The target is Immunity protein 21 from Actinomycetes.

Target sequence: MAAYQPLGAVSATVATDAGMLVLWDPQRFKAVVDYDTWEDELLEDEDIVGHIEAGSLVPLNVGGDGAFGVLVRSGTAAAPATLTKRETAHQLGASQPYLFVSRGRALVGGIEYVSGAASSGVIERPVPEGRCAVVIHLIDWQAETGSQDETGRPVPGALPDFVVLINPAQPGHEAFRTAVNTFEAPNG

Starting minibinder sequence: MTSQEIRKKHKQVKEAVKQKEKELGSDSVTEKQYLEIFLNVLGTEKTAKSFMEFLINMAGIKIRKDN

In silico complex, binder last:
Amino acid sequence: MAAYQPLGAVSATVATDAGMLVLWDPQRFKAVVDYDTWEDELLEDEDIVGHIEAGSLVPLNVGGDGAFGVLVRSGTAAAPATLTKRETAHQLGASQPYLFVSRGRALVGGIEYVSGAASSGVIERPVPEGRCAVVIHLIDWQAETGSQDETGRPVPGALPDFVVLINPAQPGHEAFRTAVNTFEAPNG
Amino acid sequence: MTSQEIRKKHKQVKEAVKQKEKELGSDSVTEKQYLEIFLNVLGTEKTAKSFMEFLINMAGIKIRKDN
Repeated sequence: MAAYQPLGAVSATVATDAGMLVLWDPQRFKAVVDYDTWEDELLEDEDIVGHIEAGSLVPLNVGGDGAFGVLVRSGTAAAPATLTKRETAHQLGASQPYLFVSRGRALVGGIEYVSGAASSGVIERPVPEGRCAVVIHLIDWQAETGSQDETGRPVPGALPDFVVLINPAQPGHEAFRTAVNTFEAPNG
Repeated sequence: MTSQEIRKKHKQVKEAVKQKEKELGSDSVTEKQYLEIFLNVLGTEKTAKSFMEFLINMAGIKIRKDN
């Protein structure tokens, strides 16, 4: 019975004024307690790449400020998280898989909120312990007829900007994306 | 701007507040002073209220009333 939604999906609007949304393991950032310790861990892209390589942080590099719809879905080996048909129909692209080494939960929010504790404006969810592969899907929610109100904002029930799929990593898989930018550069 | 460029501008804001505090001989700035510093570093069309609050909460920037 619970196999249909054992880990559930969590959806929210999250915002960043630092040009990047991220998914992270709060236990790996307990030392981030003030601006100086945040700066030590997260100011430079080189430090962020180190956290990505360690499986502590997964980037959603948005390249600007804003509020974004994010849905996080976790699966198991027996019942992997996948896109719905509706999400698939409006998908613009997917990242290569990122490593996430879960210690039991994940947070999602702007990179300015990365610390050892959840704050307002972040998604918090349980994630089974272990090595996970995380794939981020970019959704063109605006392409759905009727998705916007008269001001251009999403209506209730509109698809998110991002669907984040978290699944157990396949045994022996080691080729994970480590780039700060989540998606390949546009054709050019 | 890239995310790294934005993050570095927020570091510049923190440094400018510290310098203003030295000039005032104070451990705080007014809200007007903080906003002016923030807009000067990030530009007049940038309204990054969440990051202003982040610096207050995480960097210990103290805001006092104008008098």

Every structure and binding outcome here is a prediction drawn from a modelled interface, not a measurement.

What does the binder mutation K14R do to the interaction with the target?

It is predicted to tighten the interaction, and the variant becomes the current lead. On the binder's first helix, Arg14 lies against target Tyr35 and forms a salt bridge with target Asp36, just as lysine did. Elsewhere, binder Lys46 loses its bridge to target Asp65. The contacts do not explain the gain, though arginine's flat, charged end may suit an aromatic ring beside an acid.

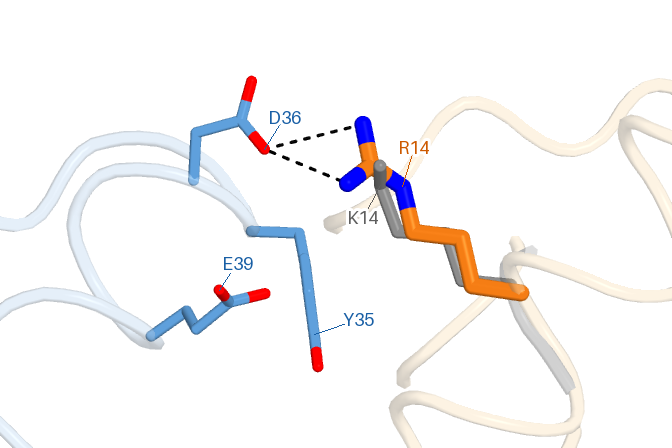
K14R is shown near target Tyr35, Asp36 and Glu39, with the old side chain gray, the new one orange and target residues blue. Only one of the repeated predictions is pictured each time, with dashes for its possible hydrogen bonds; the text goes by what most predictions agree on, which may be fewer bonds.

Is it true, as my colleague thinks, that the Q4R variant is predicted to bind more poorly than the current lead?

Yes, predicted binding is far poorer. Gln4, on the binder's first helix, hydrogen-bonds to the backbone of target Asp45. Arginine gives up that bond and forms salt bridges with target Glu44 and Glu46. Extra charge pairing apparently cannot replace a well-placed backbone bond.

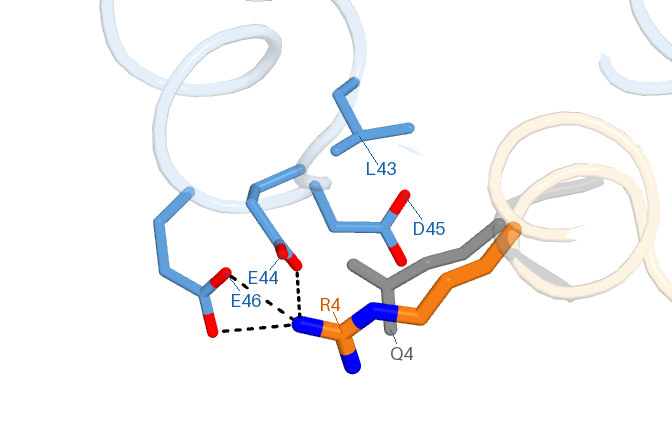
Q4R is shown beside target Glu44, Asp45 and Glu46.

Would R7Y leave binding to the target unaffected?

No, computed binding drops sharply. From the first helix, binder Arg7 rests against target Trp38, Leu43 and Ile111, hydrogen-bonds to the backbone of Leu42 and Leu43, and pairs with Asp45. With tyrosine, the binder cannot be placed reliably. A rigid, neutral ring probably cannot reproduce arginine's combination of reach, charge and hydrogen-bond donors.

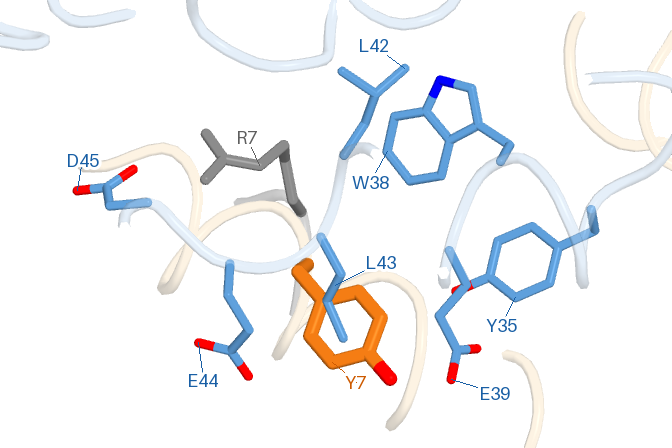
R7Y is laid onto the earlier design's pose, near target Trp38, Leu42, Leu43 and Asp45.

Would the S3Y variant be expected to bind less well than the current lead?

Yes, much weaker binding is predicted. Ser3, early in the binder's first helix, hydrogen-bonds to the backbone of target Ala18 and nestles against Gly19 and Met20 in the same loop. The variant has no dependable bound structure, plausibly because tyrosine is too large for such a close approach.

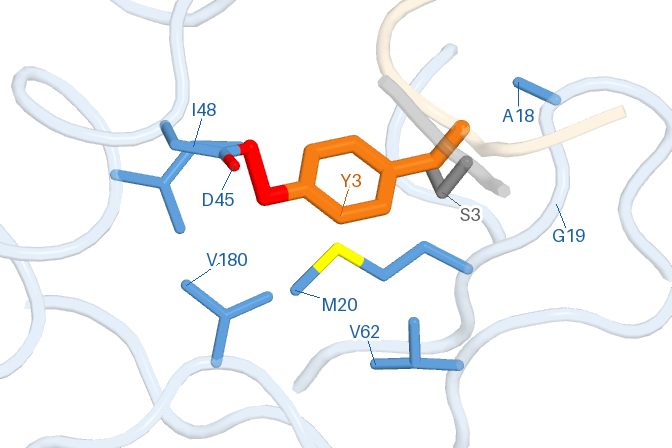
S3Y is shown with target Ala18, Gly19 and Met20.

How is the thermodynamic favourability of binding affected by Q4N/K11D/L55I?

It is predicted to fall steeply, and the binding mode becomes uncertain. In the current lead, binder Gln4 bonds to target Asp45, binder Lys11 on the first helix pairs with target Glu39, and binder Leu55 on the third helix touches target Tyr35. An aspartate facing Glu39 could be repelled, but this trial cannot apportion the loss.

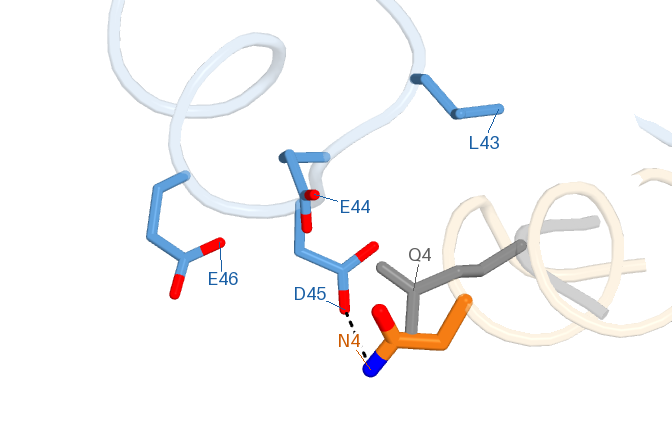
Q4N is shown near target Leu43, Glu44 and Asp45.

What verdict would you give R7L for binding the target?

Strongly unfavourable: modelled binding goes far down, and no convincing complex emerges. Leucine is hydrophobic, like target Trp38 and Leu43 nearby, but cannot supply binder Arg7's hydrogen bonds or its bridge to target Asp45. Together with R7Y, this suggests that the site needs more than nonpolar contact.

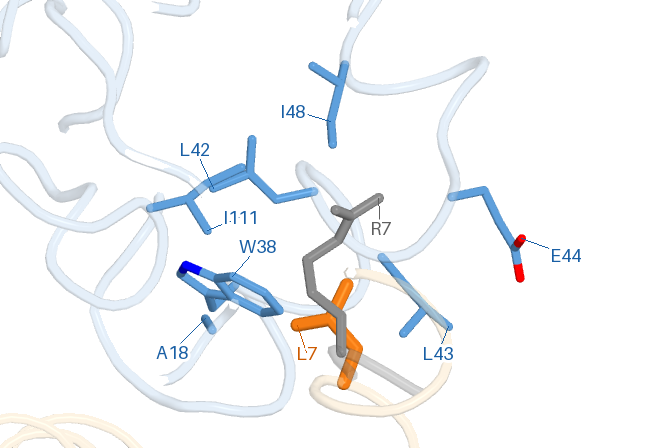
R7L is shown among target Trp38, Leu42, Leu43 and Ile111.

What does Q4N alone do to the interaction?

It loosens the predicted interaction. Binder Asn4 still touches target Asp45 but lacks glutamine's hydrogen bond to its backbone. Asparagine carries the same amide on a chain one carbon shorter, so it probably falls short. Q4R loses that bond too, which supports its importance.

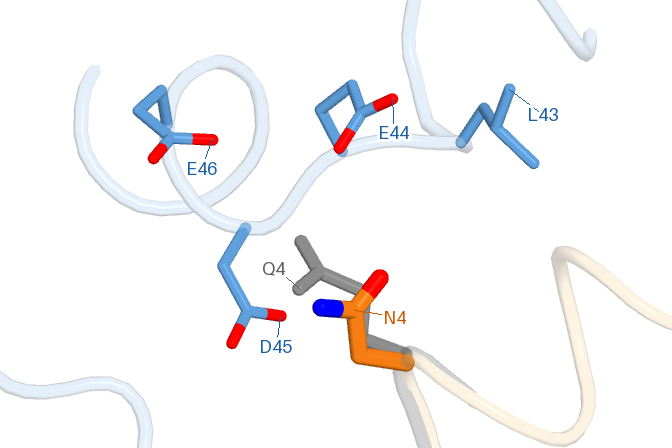
Q4N is shown beside target Glu44, Asp45 and Glu46.

Is my colleague right that the I6W/F54K/A59L variant is expected to bind more poorly than the current lead?

Yes, it is predicted to bind far more poorly. On the binder's first helix, Trp6 keeps isoleucine's contact with target Ala18, reaches Trp38 and Glu112, and bonds to the Asp17 backbone. On the third helix, binder Lys54 trades phenylalanine's packing against target Tyr35 and Trp38 for salt bridges to Asp17 and Glu112 and a hydrogen bond to Tyr113. Binder Leu59 meets target Tyr35, as alanine did.

The binder also shifts, gaining some packing but losing the bond from its Gln4 to target Asp45 and the bridge from its Lys8 to target Glu44. The new contacts may come at the cost of a better overall fit, though no single mutation can be blamed.

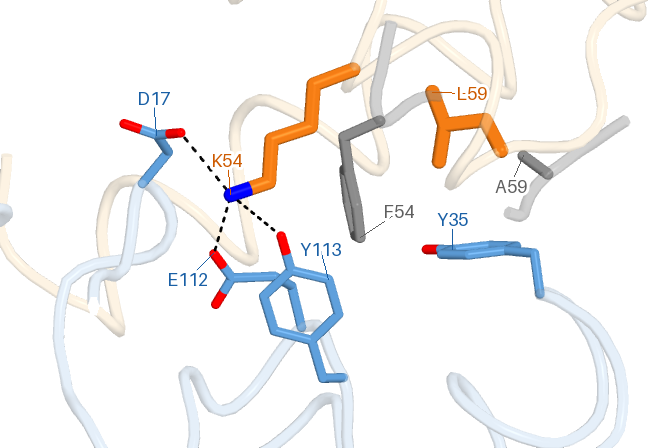
F54K and A59L are shown near target Asp17, Tyr35, Glu112 and Tyr113, with the old binder laid onto the new pose.

Is it true that M1Y would leave binding unaffected?

No, binding is expected to drop. Met1, at the binder's tip, only grazes target Gly63, and tyrosine finds no lasting contact. Binder Ser50 also loses its backbone hydrogen bond to target Asp17, but the contacts offer no clear explanation.

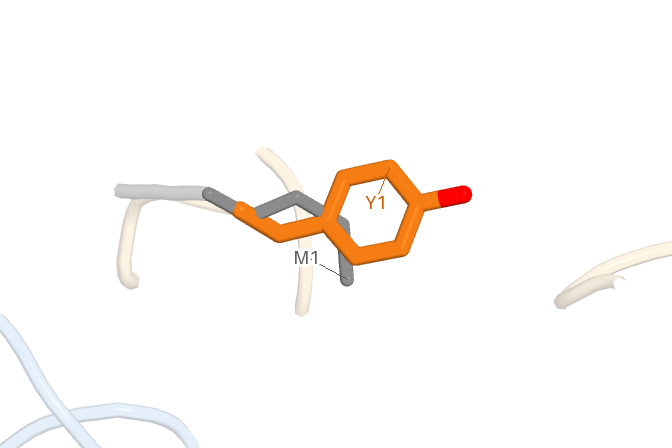
M1Y is shown with no target residue close enough to draw.

Is the S3T variant expected to bind less well than the current lead?

Yes, far weaker binding is expected, with no reliable placement of the binder. Threonine retains a hydroxyl like serine's but adds a methyl branch where the binder meets target Ala18, Gly19 and Met20. Given S3Y as well, the likely lesson is that this loop leaves very little room.

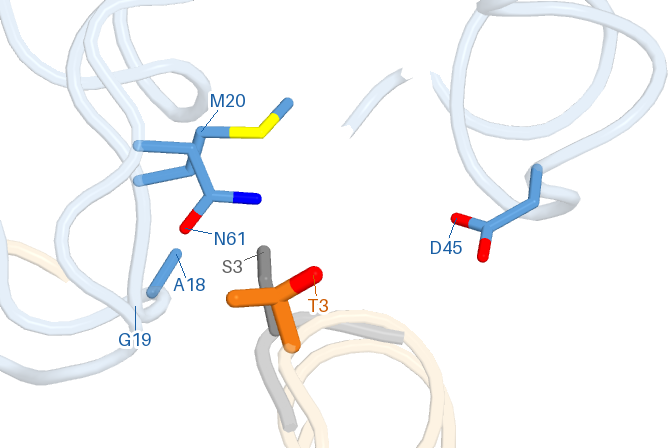
S3T is shown against target Ala18, Gly19 and Met20.

How does A16L affect the thermodynamic favourability of binding?

It goes up greatly in the prediction, and this variant becomes the current lead. Neither alanine nor leucine at this first-helix position makes sustained contact with the target. Elsewhere, binder Thr47 replaces Ala48 against target Asp17, binder Ser50 loses its backbone bond to that aspartate, and binder Phe54 leaves target Trp38. These changes do not explain the gain; leucine might improve the binder's internal packing.

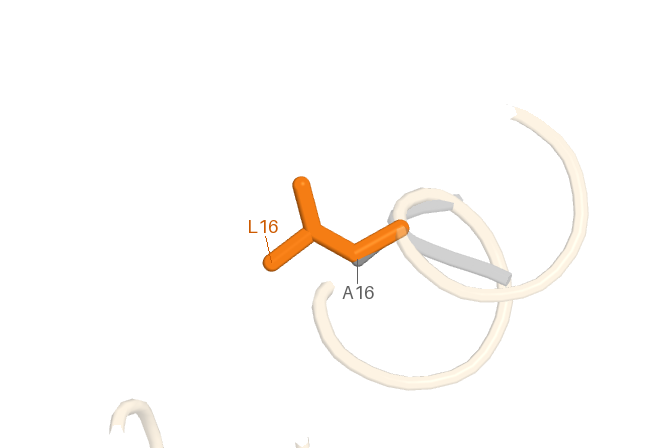
A16L is shown with no target residue near enough to include.

What verdict would you give R14E/M58R/A59E?

Very unfavourable: predicted binding plunges, and the complex cannot be modelled with confidence. In the current lead, binder Arg14 and the third-helix residues Met58 and Ala59 gather around target Tyr35, with Met58 also touching target Asp34. Reversing the charge opposite target Asp36 and adding charges beside the ring could each hurt, but their effects are not separated.

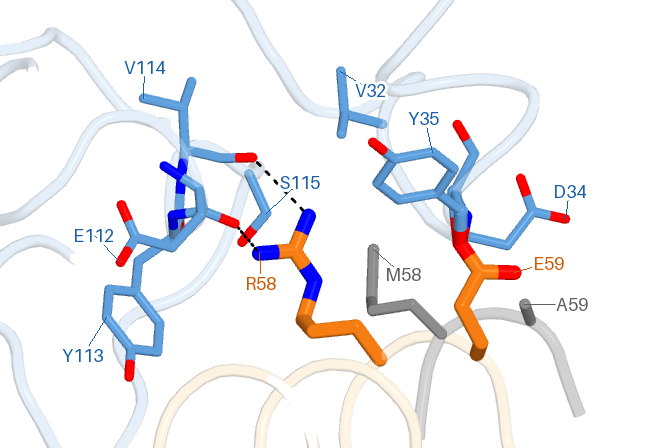
M58R and A59E are shown near target Asp34, Tyr35 and Glu112.

What does K8R do to the interaction with the target?

Nothing notable: the predicted interaction holds, and the current lead keeps Lys8. At this first-helix position, arginine preserves the salt bridge to target Glu44 but loses lysine's contact with target Leu43. The shared positive charge may matter more than the exact shape.

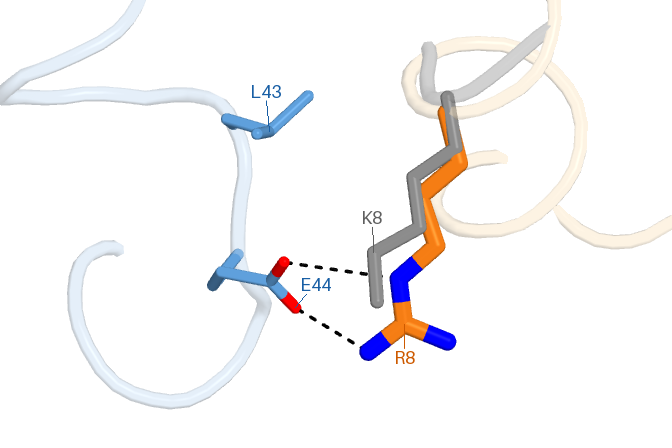
K8R is shown beside target Leu43 and Glu44.

Is it true, as my colleague thinks, that the I6M/S50T/F54Y variant is expected to bind more poorly than the current lead?

No, it is predicted to bind more strongly, and all three mutations carry forward. Binder Met6 touches target Ala18, as isoleucine did. On the third helix, binder Thr50 loses serine's hydrogen bond to target Asp17 and only brushes it. Binder Tyr54 keeps phenylalanine's contacts with target Tyr35 and Glu112, adds Tyr113, and hydrogen-bonds to the Glu112 backbone. Adding a hydroxyl while retaining the ring is a plausible benefit, but no variant isolates it.

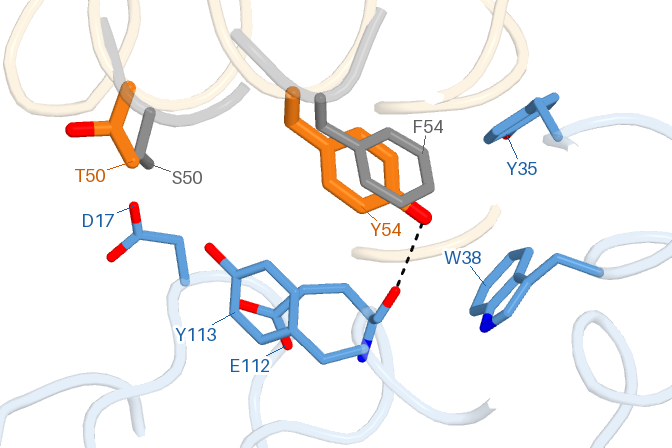
F54Y and S50T are shown with target Asp17, Tyr35, Glu112 and Tyr113.

Would Q4E/T47N/T50S leave binding unaffected?

No, computed binding falls a long way, leaving no trustworthy bound arrangement. Q4E puts a negative charge where binder Gln4 bonds to target Asp45, within an acidic stretch. T47N alters a binder loop residue resting on target Asp17, and T50S restores the earlier serine. Repulsion at position 4 is a reasonable but unproven cause.

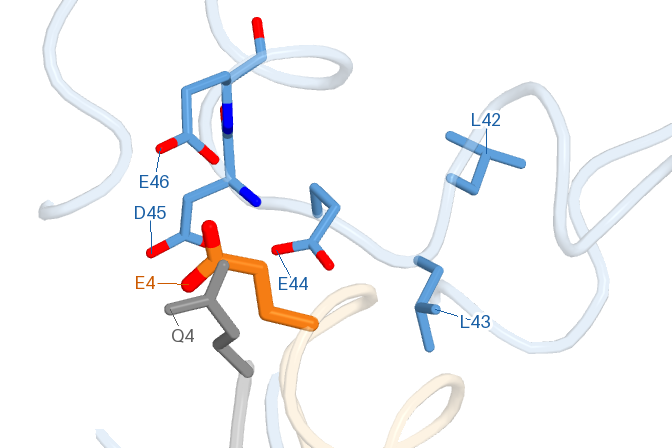
Q4E is laid onto the earlier design's pose, beside target Glu44, Asp45 and Glu46.

Would the Q4K/R7K/K8Y variant be expected to bind less well than the current lead?

Yes, much weaker binding is predicted, and the binder's position is unresolved. All three original residues engage the target stretch from Leu42 to Asp45. Lysine lacks both the amide of binder Gln4 and the branched hydrogen-bonding group of Arg7, while tyrosine cannot form Lys8's salt bridge. Any of these could contribute.

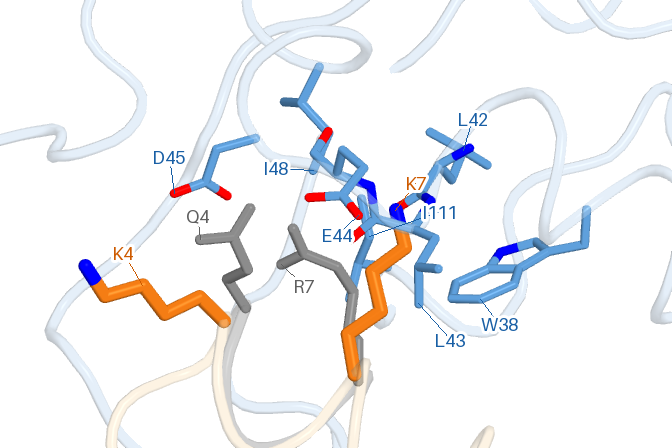
R7K and Q4K are laid onto the earlier design's pose, near target Trp38, Leu42, Leu43 and Asp45.

How is the thermodynamic favourability of binding affected by M6F?

It is predicted to go down sharply, with no credible docked structure. Binder Met6 lies against target Ala18, where isoleucine also fits. A rigid ring may crowd this loop, which would agree with the shift in the earlier variant containing I6W.

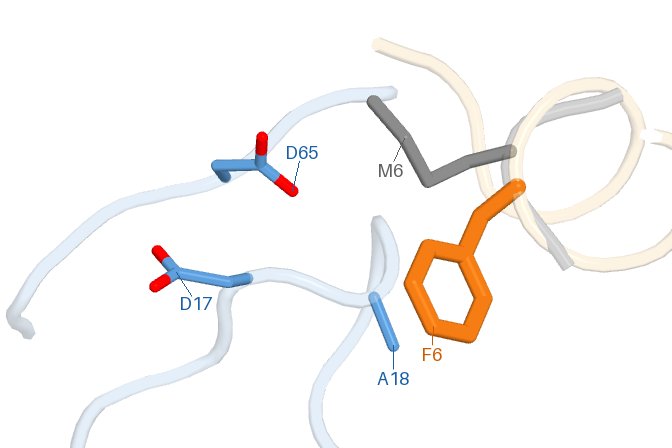
M6F is shown near target Asp17, Ala18 and Asp65.

Which design ranks best overall?

The I6M/K14R/A16L/S50T/F54Y variant does. It is predicted to bind far better than the start, and its interface is modelled with confidence.

Its sequence: MTSQEMRKKHKQVRELVKQKEKELGSDSVTEKQYLEIFLNVLGTEKTAKTFMEYLINMAGIKIRKDN

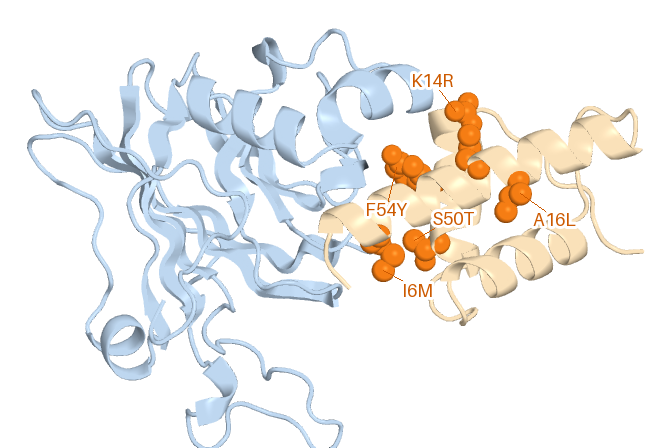
The final complex is shown with the target pale blue, the binder pale orange and the side chains that differ from the start as orange spheres.

What does this target want from a binder?

The predictions favour a first helix that hydrogen-bonds precisely to the target's backbone: a small Ser3 at target Ala18, Gln4 reaching target Asp45, and Arg7 bonding to target Leu42 and Leu43 while pairing with Asp45. Positive side chains at binder positions 8, 11 and 14 meet target Glu44, Glu39 and Asp36 respectively. Lysine or arginine serves at 8, and arginine is preferred at 14.

They also favour uncharged packing around target Tyr35 from binder Tyr54, Leu55, Met58 and Ala59, a nonaromatic hydrophobic residue at binder position 6, and leucine at 16, away from direct contact. The binder's Met6, Thr50 and Tyr54 are supported only as a set.

The predictions argue against extra bulk at binder position 3, replacing Gln4 or Arg7, and an aromatic ring at 1 or 6. Less directly, the combined mutations warn against acids facing the target's acids and against charges in the packing around its Tyr35.